The binder covers a largely helical patch on a tyrosine-specific protein phosphatase domain-containing protein from Pseudoalteromonas. On this patch, nonpolar side chains from neighboring helices lie beside a short loop and several acidic residues. The binder is an 81-residue minibinder.

Target sequence: MTTHPFDKLQTESGYTFFLTPCPGTKGVALFSSLKQLKEANVAGVITLMSDEELIQSGVTGLEAGCASVELFWWQFPISDDGIPTEVFKRRWHKHLQHILHVITQGKTVAVHSKGGSGRTCLMIGLLLLALGHTKAQSRQLVSRVWPNALNNPHQSQFFECF

Starting binder sequence: SDYITFRQLDEAIEGSPLPEVVRRPAKSRRERQKRISNLEFLIEQAEFEAAEAAGGDSEAARRALRRREVALEALRRVREQ

Computed backbone of the complex, before any changes:
């Protein structure tokens, strides 16, 4: 059986994140990918891909699929190697408290882009700030698992100014 | 939300029409693609559930197979739009 790949960050305060490539694009079909994430204690999925990227990747059923297997789904588009825009900020304001509640109840949130770690590490870093970590602590935590996290200068600057 | 669910497919199994979201023309190519991907997901899920139930719960297996059949019909209709 082929497994959907992911990396795991677990903090000393008990917060858990998966960093994963897009479900349904790594040799595991979309249903099987989401089922495997759910079985690994994921309660919600954060998608950083735009609708156009989801179309190009053939996974436009991601929202409906998450609903069907009882995963929360949130979309926060960030362009590849980009920084958050006004769309991101509005969705952050709307959804942050629900995401934090899931994490503080001991459930895992999976964060994905297409296949890379750049914008995904940025998002996890921002969530760690929202959970009460300092910028230095947040960088240290993300870099512990993903050593090249936040190496993009624009993403690093956005993170420091957040 | 505008996505297709097993609850809606169950109603069609019992003699109701397919869900309105399947019967009405999609407003755009993007919406049609979302319906296709949605239905493909439900078919895979129903196939998995039918296989899981085949060894013990015959009513669950039959329900999963009927869900698969209705989802396949819905998919054919959406593809013809």
């Amino acid at each position: 059986m082929t497994t959907h790949p992911f990396d795991k960050l677990q903090t000393e305060s008990g917060y858990t994140f998966f960093l994963t490539p897009c479900p349904g694009t790594k040799g595991v079909a979309l249903f099987s990918s989401l089922k495997q994430l759910k079985e690994a204690n994921v309660a919600g999925v954060i998608t950083l891909m735009s609708d156009e990227e989801l179309i190009q990747s053939g996974v436009t059923g991601l929202e409906a699929g998450c609903a069907s297997v009882e995963l929360f789904w949130w979309q926060f588009p960030i362009s590849d190697d980009g920084i958050p825009t006004e769309v991101f900020k509005r969705r952050w304001h709307k959804h942050l408290q629900h995401i934090l509640h899931v994490i503080t109840q001991g459930k895992t949130v999976a964060v994905h882009s297409k296949g890379g770690s750049g914008r995904t590490c940025l998002m996890i870093g921002l969530l760690l700030l929202a959970l009460g970590h300092t910028k230095a602590q947040s960088r240290q935590l993300v870099s512990r698992v993903w050593p090249n996290a936040l190496n993009n200068p624009h993403q690093s600057q956005f993170f420091e100014c957040f | 939300s505008d996505y297709i669910t097993f609850r809606q497919l169950d109603e069609a199994i019992e003699g109701s029409p397919l869900p309105e979201v399947v019967r009405r023309p999609a407003k755009s190519r993007r919406e049609r693609q979302k319906r296709i991907s949605n239905l493909e997901f439900l078919i895979e899920q129903a196939e998995f559930e039918a296989a899981e139930a085949a060894g013990g719960d015959s009513e669950a297996a039959r329900r999963a197979l009927r869900r698969r059949e209705v989802a396949l019909e819905a998919l054919r209709r959406v593809r013809e739009q």

Most of the starting contacts come from the binder's second helix, which runs from the target's E52 and I55, past the loop at T60 and G61, to the area around F31 and K35. The binder's N-terminal loop also reaches the target near A64. All structures and binding outcomes here are computational predictions, and none has been measured.

## Candidate 1: positions 26 and 30

The binder takes two mutations, A to P at position 26 and R to Y at position 30. A26 sits in a loop with no steady target contact, while R30, in the second helix, forms a salt bridge with the target's E52 and rests against I55.

This candidate ranks higher than the start, and both mutations are carried forward. Y30 gives up the salt bridge but lies against the target's D51, I55 and T60, with a hydrogen bond to D51. A broad ring with a polar tip plausibly suits this partly nonpolar spot. P26 still makes no steady contact, though it may stiffen the loop, so neither mutation can take sole credit.

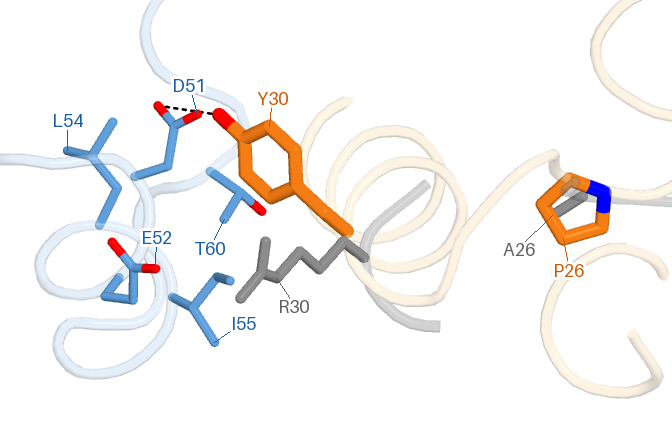
R to Y at position 30 and A to P at position 26, with the target's D51, E52, L54, I55 and T60; old side chains are gray, new ones orange and target residues blue. Only one of the repeated predictions is pictured each time, with dashes for its possible hydrogen bonds; the text follows the consensus of the predictions, so the two can differ.

## Candidate 2: position 48

Further along the second helix, the mutation is F to E at position 48. The original ring lies against the target's F31 and K35.

Predicted binding is much weaker than for the best design so far, and the calculation finds no reliable placement for the binder. Glutamate could in principle pair with K35, but that apparently cannot replace an aromatic face against F31 and the lysine's hydrocarbon stem.

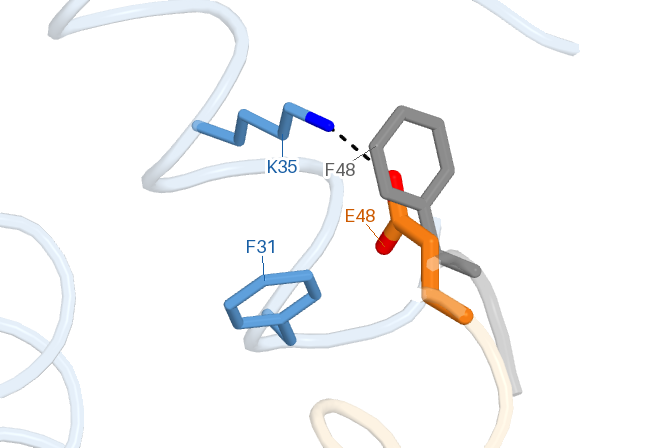
F to E at position 48, with the target's F31 and K35.

## Candidate 3: positions 1 and 48

This candidate combines S to H at position 1 with F to L at position 48. S1, at the tip of the N-terminal loop, hydrogen bonds to the target's E63, and F48 covers F31 and K35.

The calculation strongly disfavors the pair and yields no trustworthy complex. Leucine is nonpolar but smaller and not flat, so position 48 may need a ring specifically. The change at position 1 could also contribute.

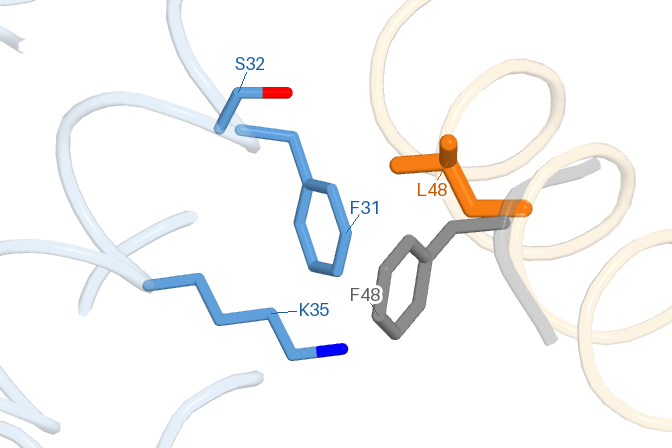
F to L at position 48, with the target's F31, S32 and K35.

## Candidate 4: position 41

Next comes F to P at position 41, in the second helix. F41 nestles among the target's L30, F31, L34, G65, S68 and V69.

The candidate ranks far lower, with no dependable bound arrangement. Proline removes the ring from this mostly nonpolar pocket and also lacks the backbone NH that a helix needs, so both packing and helix shape probably suffer.

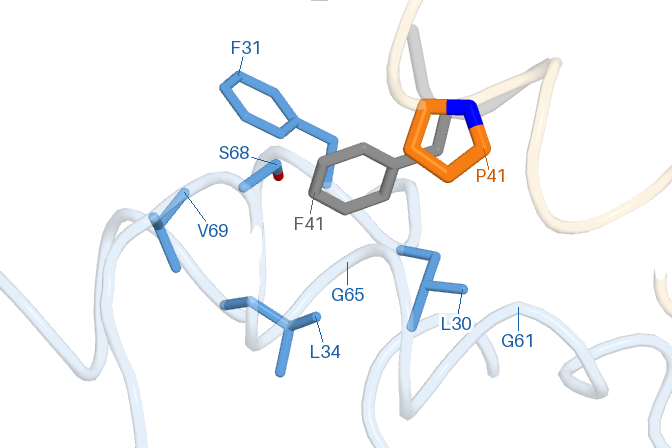
F to P at position 41, with the target's L30, F31, L34, G61, G65, S68 and V69.

## Candidate 5: positions 33 and 41

Here the mutations are Q to W at position 33 and F to E at position 41. Q33, also in the second helix, has a backbone hydrogen bond with the target's T60, while F41 occupies the pocket by L30, F31 and L34.

This is expected to be a much weaker binder, and its position on the target is uncertain. Burying a carboxylate among nonpolar side chains is costly, which makes E41 the natural suspect, although this pair does not separate its effect from that of W33.

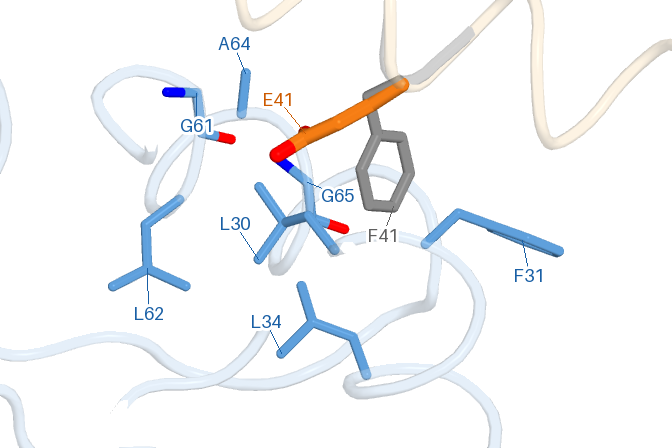
F to E at position 41, laid onto the earlier design's pose, with the target's L30, F31, L34, G61, L62, A64 and G65.

## Candidate 6: positions 41 and 44

The binder gets F to Y at position 41 and E to K at position 44. F41 sits in its pocket, and E44, one helical turn away, leans on the target's F31.

Predicted binding is far weaker, and no convincing complex emerges. Tyrosine adds a hydroxyl that the pocket may accommodate poorly, while lysine reverses the charge beside it. Either or both could be responsible.

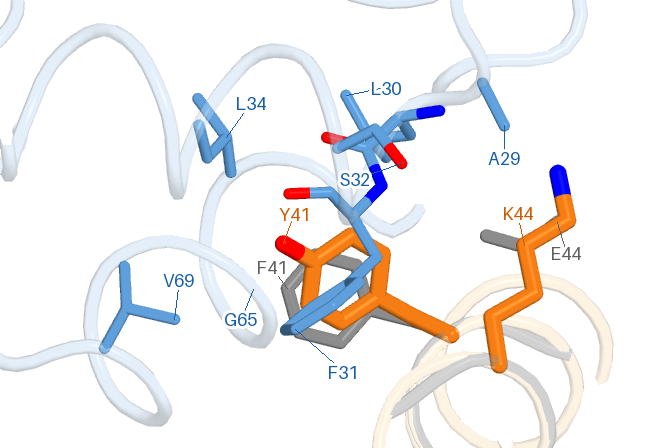
F to Y at position 41 and E to K at position 44, laid onto the earlier design's pose, with the target's A29, L30, F31, S32, L34, G65 and V69.

## Candidate 7: position 41

A single mutation, F to W at position 41, enlarges the ring that sits between the target's L30, F31 and L34 on one helix and G65, S68 and V69 on another.

The candidate is heavily disfavored by the calculation, which cannot settle on a binding mode. Being aromatic is evidently not enough, and the likely explanation is that the indole is too bulky for the space.

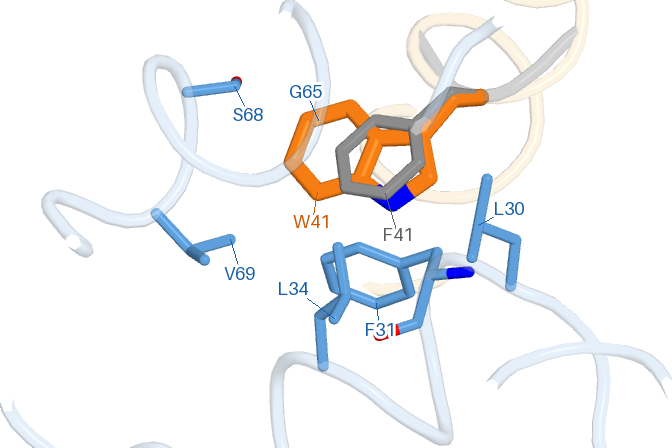
F to W at position 41, laid onto the earlier design's pose, with the target's L30, F31, L34, G65, S68 and V69.

## Candidate 8: positions 34 and 41

This one pairs K to L at position 34 with F to M at position 41. In the second helix, K34 rests on the target's T60 and F41 fills the nonpolar pocket.

It is predicted to bind more weakly than the best design so far. L34 of the binder makes a backbone hydrogen bond with T60. M41 touches the target's L30, F31, A64 and G65 but misses L34, S68 and V69. Other contacts shift too: the binder's Q45 loses its hydrogen bond to S68, while S37 and E44 gain ones to the target's backbone. Methionine probably fills the pocket less completely, though the mutation at 34 may share the blame.

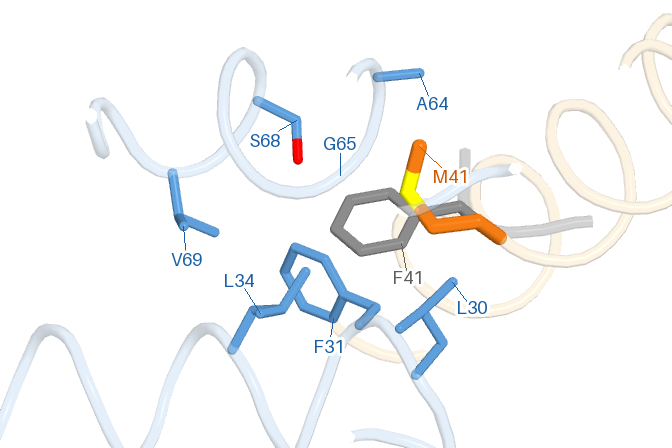
F to M at position 41, with the target's L30, F31, L34, A64, G65, S68 and V69.

## Candidate 9: position 3

In the N-terminal loop, the mutation is Y to K at position 3. The tyrosine lies over the target's A64 and A67.

This candidate ranks much lower. Yet K3 still touches both alanines and adds a salt bridge with the target's E63, so the contacts alone do not explain the drop. Perhaps a flat ring covers these small side chains better than a flexible chain does, and an exposed salt bridge offers little in return.

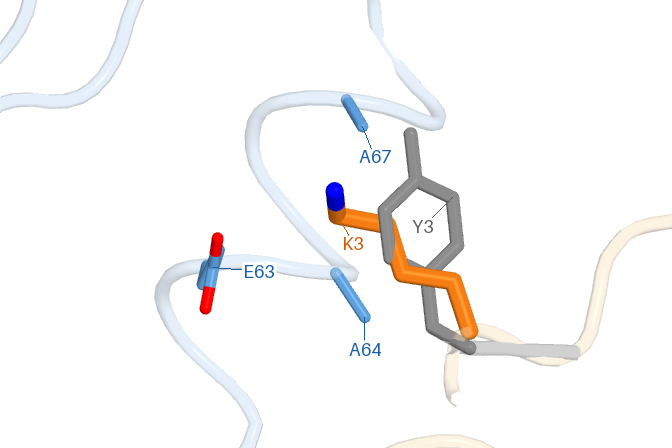
Y to K at position 3, with the target's E63, A64 and A67.

## Candidate 10: position 38

The mutation is N to T at position 38, where the second helix touches the target's A64.

The calculation favors it, and it joins the best design so far. T38 keeps the contact with A64, and the binder's K34 gains a salt bridge with E63 and a backbone hydrogen bond with T60. Meanwhile Y3 loses A67, F41 loses S68, Y30 loses its hydrogen bond to D51, and the binder's D2 comes close to the like-charged E63. Threonine's compact, methyl-bearing side chain may fit better against alanine, but such mixed changes leave the cause unclear.

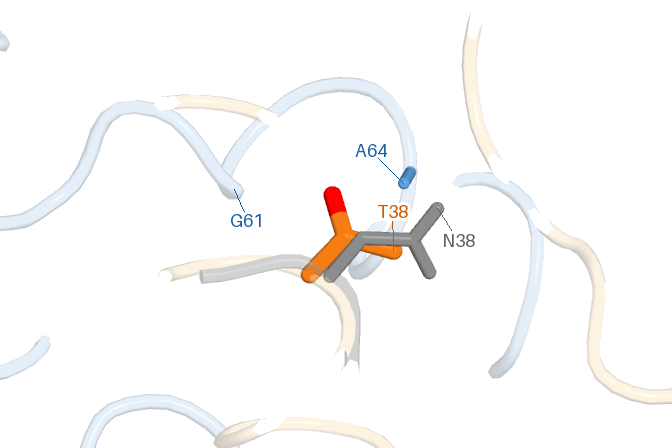
N to T at position 38, with the target's G61 and A64.

## Candidate 11: position 16

This candidate carries S to E at position 16, a loop residue with no steady target contact.

Predicted binding is stronger, so the mutation is kept. E16 has no steady contact either, but the binder's Y3 regains A67, and D2 no longer sits close to the target's E63. Any benefit is presumably indirect, perhaps through the way the binder positions its N-terminal segment.

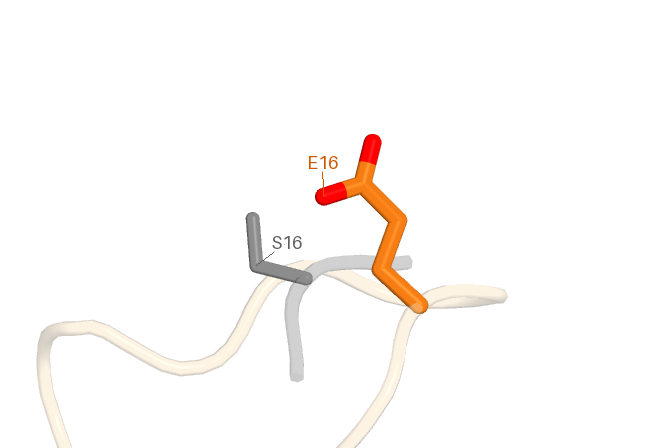
S to E at position 16, with no target residue close enough to be drawn.

## Candidate 12: position 34

The mutation is K to V at position 34. The lysine now has a salt bridge with the target's E63, as well as packing and a backbone hydrogen bond with T60.

The candidate ranks about level with the best design so far, and K34 stays. Valine keeps both interactions with T60 and loses the salt bridge, while the binder's Y30 recovers its hydrogen bond to D51. The charge pair therefore seems dispensable.

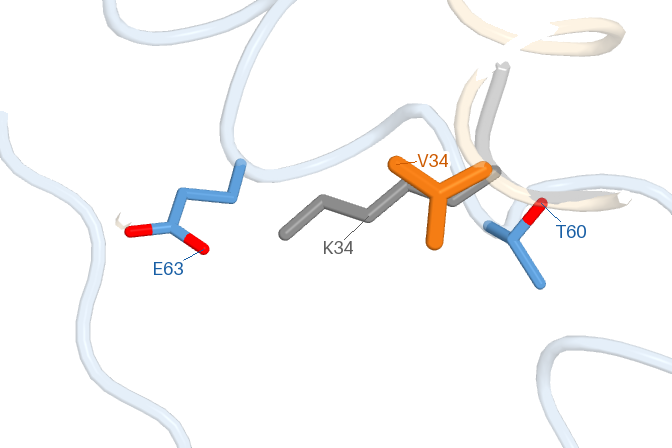
K to V at position 34, with the target's T60 and E63.

## Candidate 13: position 33

Next door, the mutation is Q to R at position 33. Q33 meets the target through a backbone hydrogen bond with T60.

Predicted binding is essentially unchanged, and Q33 is retained. Arginine preserves the hydrogen bond and also reaches the target's I55. The added contact apparently contributes little, perhaps because a long, mobile side chain pays a price for being held still.

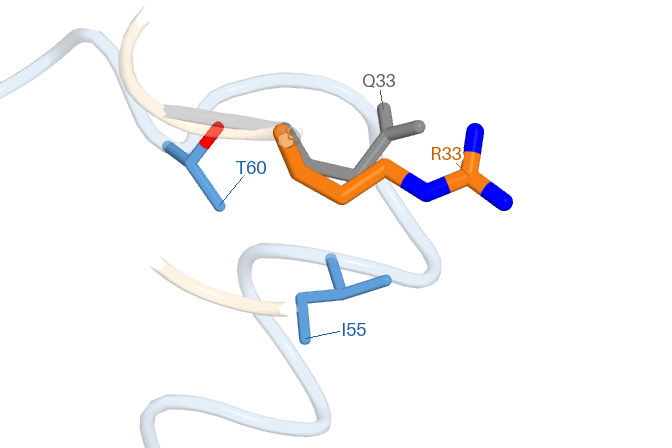
Q to R at position 33, with the target's I55 and T60.

## Candidate 14: positions 29 and 38

Two mutations go into the second helix, R to E at position 29 and T to V at position 38. R29 forms a salt bridge with the target's E52, and T38 touches A64.

The result is expected to be a weaker binder. E29 has no steady target contact, whereas V38 still meets A64. Elsewhere, the binder's Y3 loses A67, F41 trades V69 for S68, and E44 gains hydrogen bonds to the backbone of F31 and S32. Reversing a charge near the acidic E52 is a plausible cause, but the loss of threonine's hydroxyl may also matter.

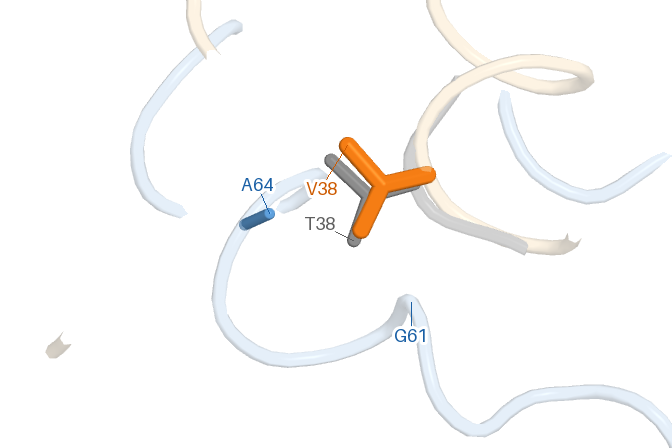
T to V at position 38, with the target's G61 and A64.

## Candidate 15: position 41

Here F to Y at position 41 is made alone. In the best design so far, F41 contacts the target's L30, F31, L34, G65 and V69.

This candidate ranks lower. Y41 keeps the other contacts and hydrogen bonds to the backbone of G65, but it no longer touches V69. The binder's S37 gains a hydrogen bond to the backbone of G58. Making room for the hydroxyl probably displaces the ring. The drop is milder than in candidate 6, which suggests K44 added to that loss, although the backgrounds differ.

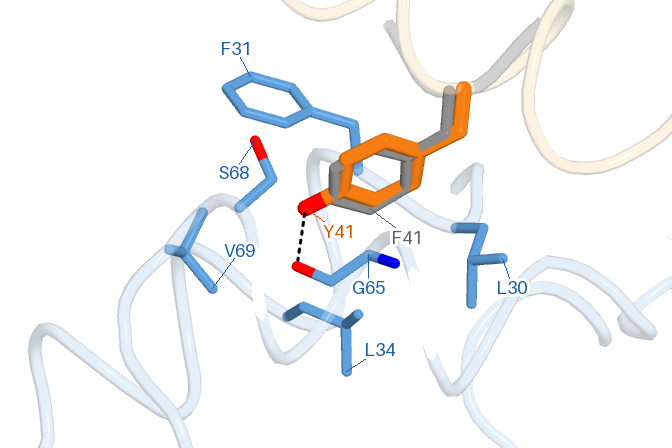
F to Y at position 41, with the target's L30, F31, L34, G65, S68 and V69.

## Candidate 16: position 41

The sole mutation is F to E at position 41, replacing the ring held among the target's L30, F31, L34, G65 and V69.

The candidate is predicted to bind far more weakly, with no credible docked arrangement. A charge in this nonpolar pocket thus appears sufficient to cause a large drop, so candidate 5 says little about W33.

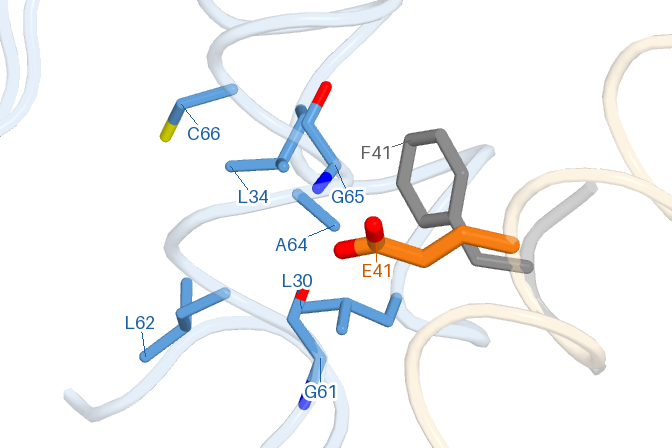
F to E at position 41, laid onto the earlier design's pose, with the target's L30, L34, G61, L62, A64, G65 and C66.

## The final design and what the target wants

The best design overall is candidate 11, which carries S to E at position 16, A to P at position 26, R to Y at position 30 and N to T at position 38. It ranks far higher than the start, and its interface is predicted with confidence.

Final binder sequence: SDYITFRQLDEAIEGEPLPEVVRRPPKSRYERQKRISTLEFLIEQAEFEAAEAAGGDSEAARRALRRREVALEALRRVREQ

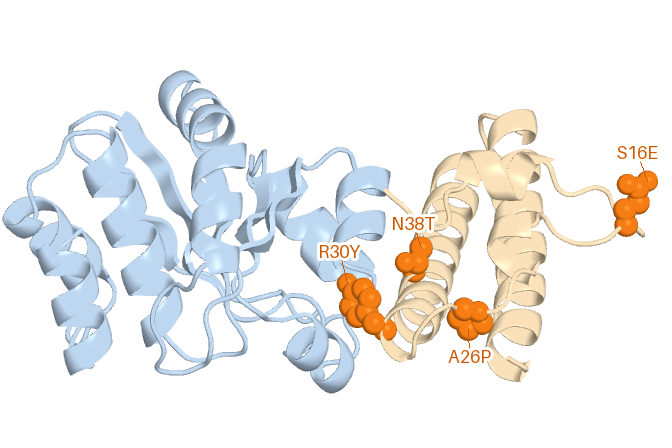
The whole final complex, with the target pale blue, the binder pale orange and the side chains that differ from the start as orange spheres.

The predictions favor an interface built on aromatic side chains. Binder position 41 needs phenylalanine in the pocket formed by the target's L30, F31, L34, G65 and V69, since every candidate that replaces it ranks lower. Phenylalanine is also favored at 48, against F31 and K35, and tyrosine at 3, over A64 and A67.

Around those anchors, the calculation prefers threonine to asparagine at 38, and tyrosine at 30 together with proline at 26. Glutamate at 16 seems to help indirectly. Keeping R29 opposite the target's E52 is prudent, as is keeping S1 and E44, though each is only changed alongside another residue. Positions 33 and 34, by the T60 loop, tolerate arginine and valine respectively.

What the predictions argue against is putting charge, proline, a hydroxyl or extra bulk at position 41, and trading the rings at 3 or 48 for charged side chains, even when an opposite charge waits nearby on the target.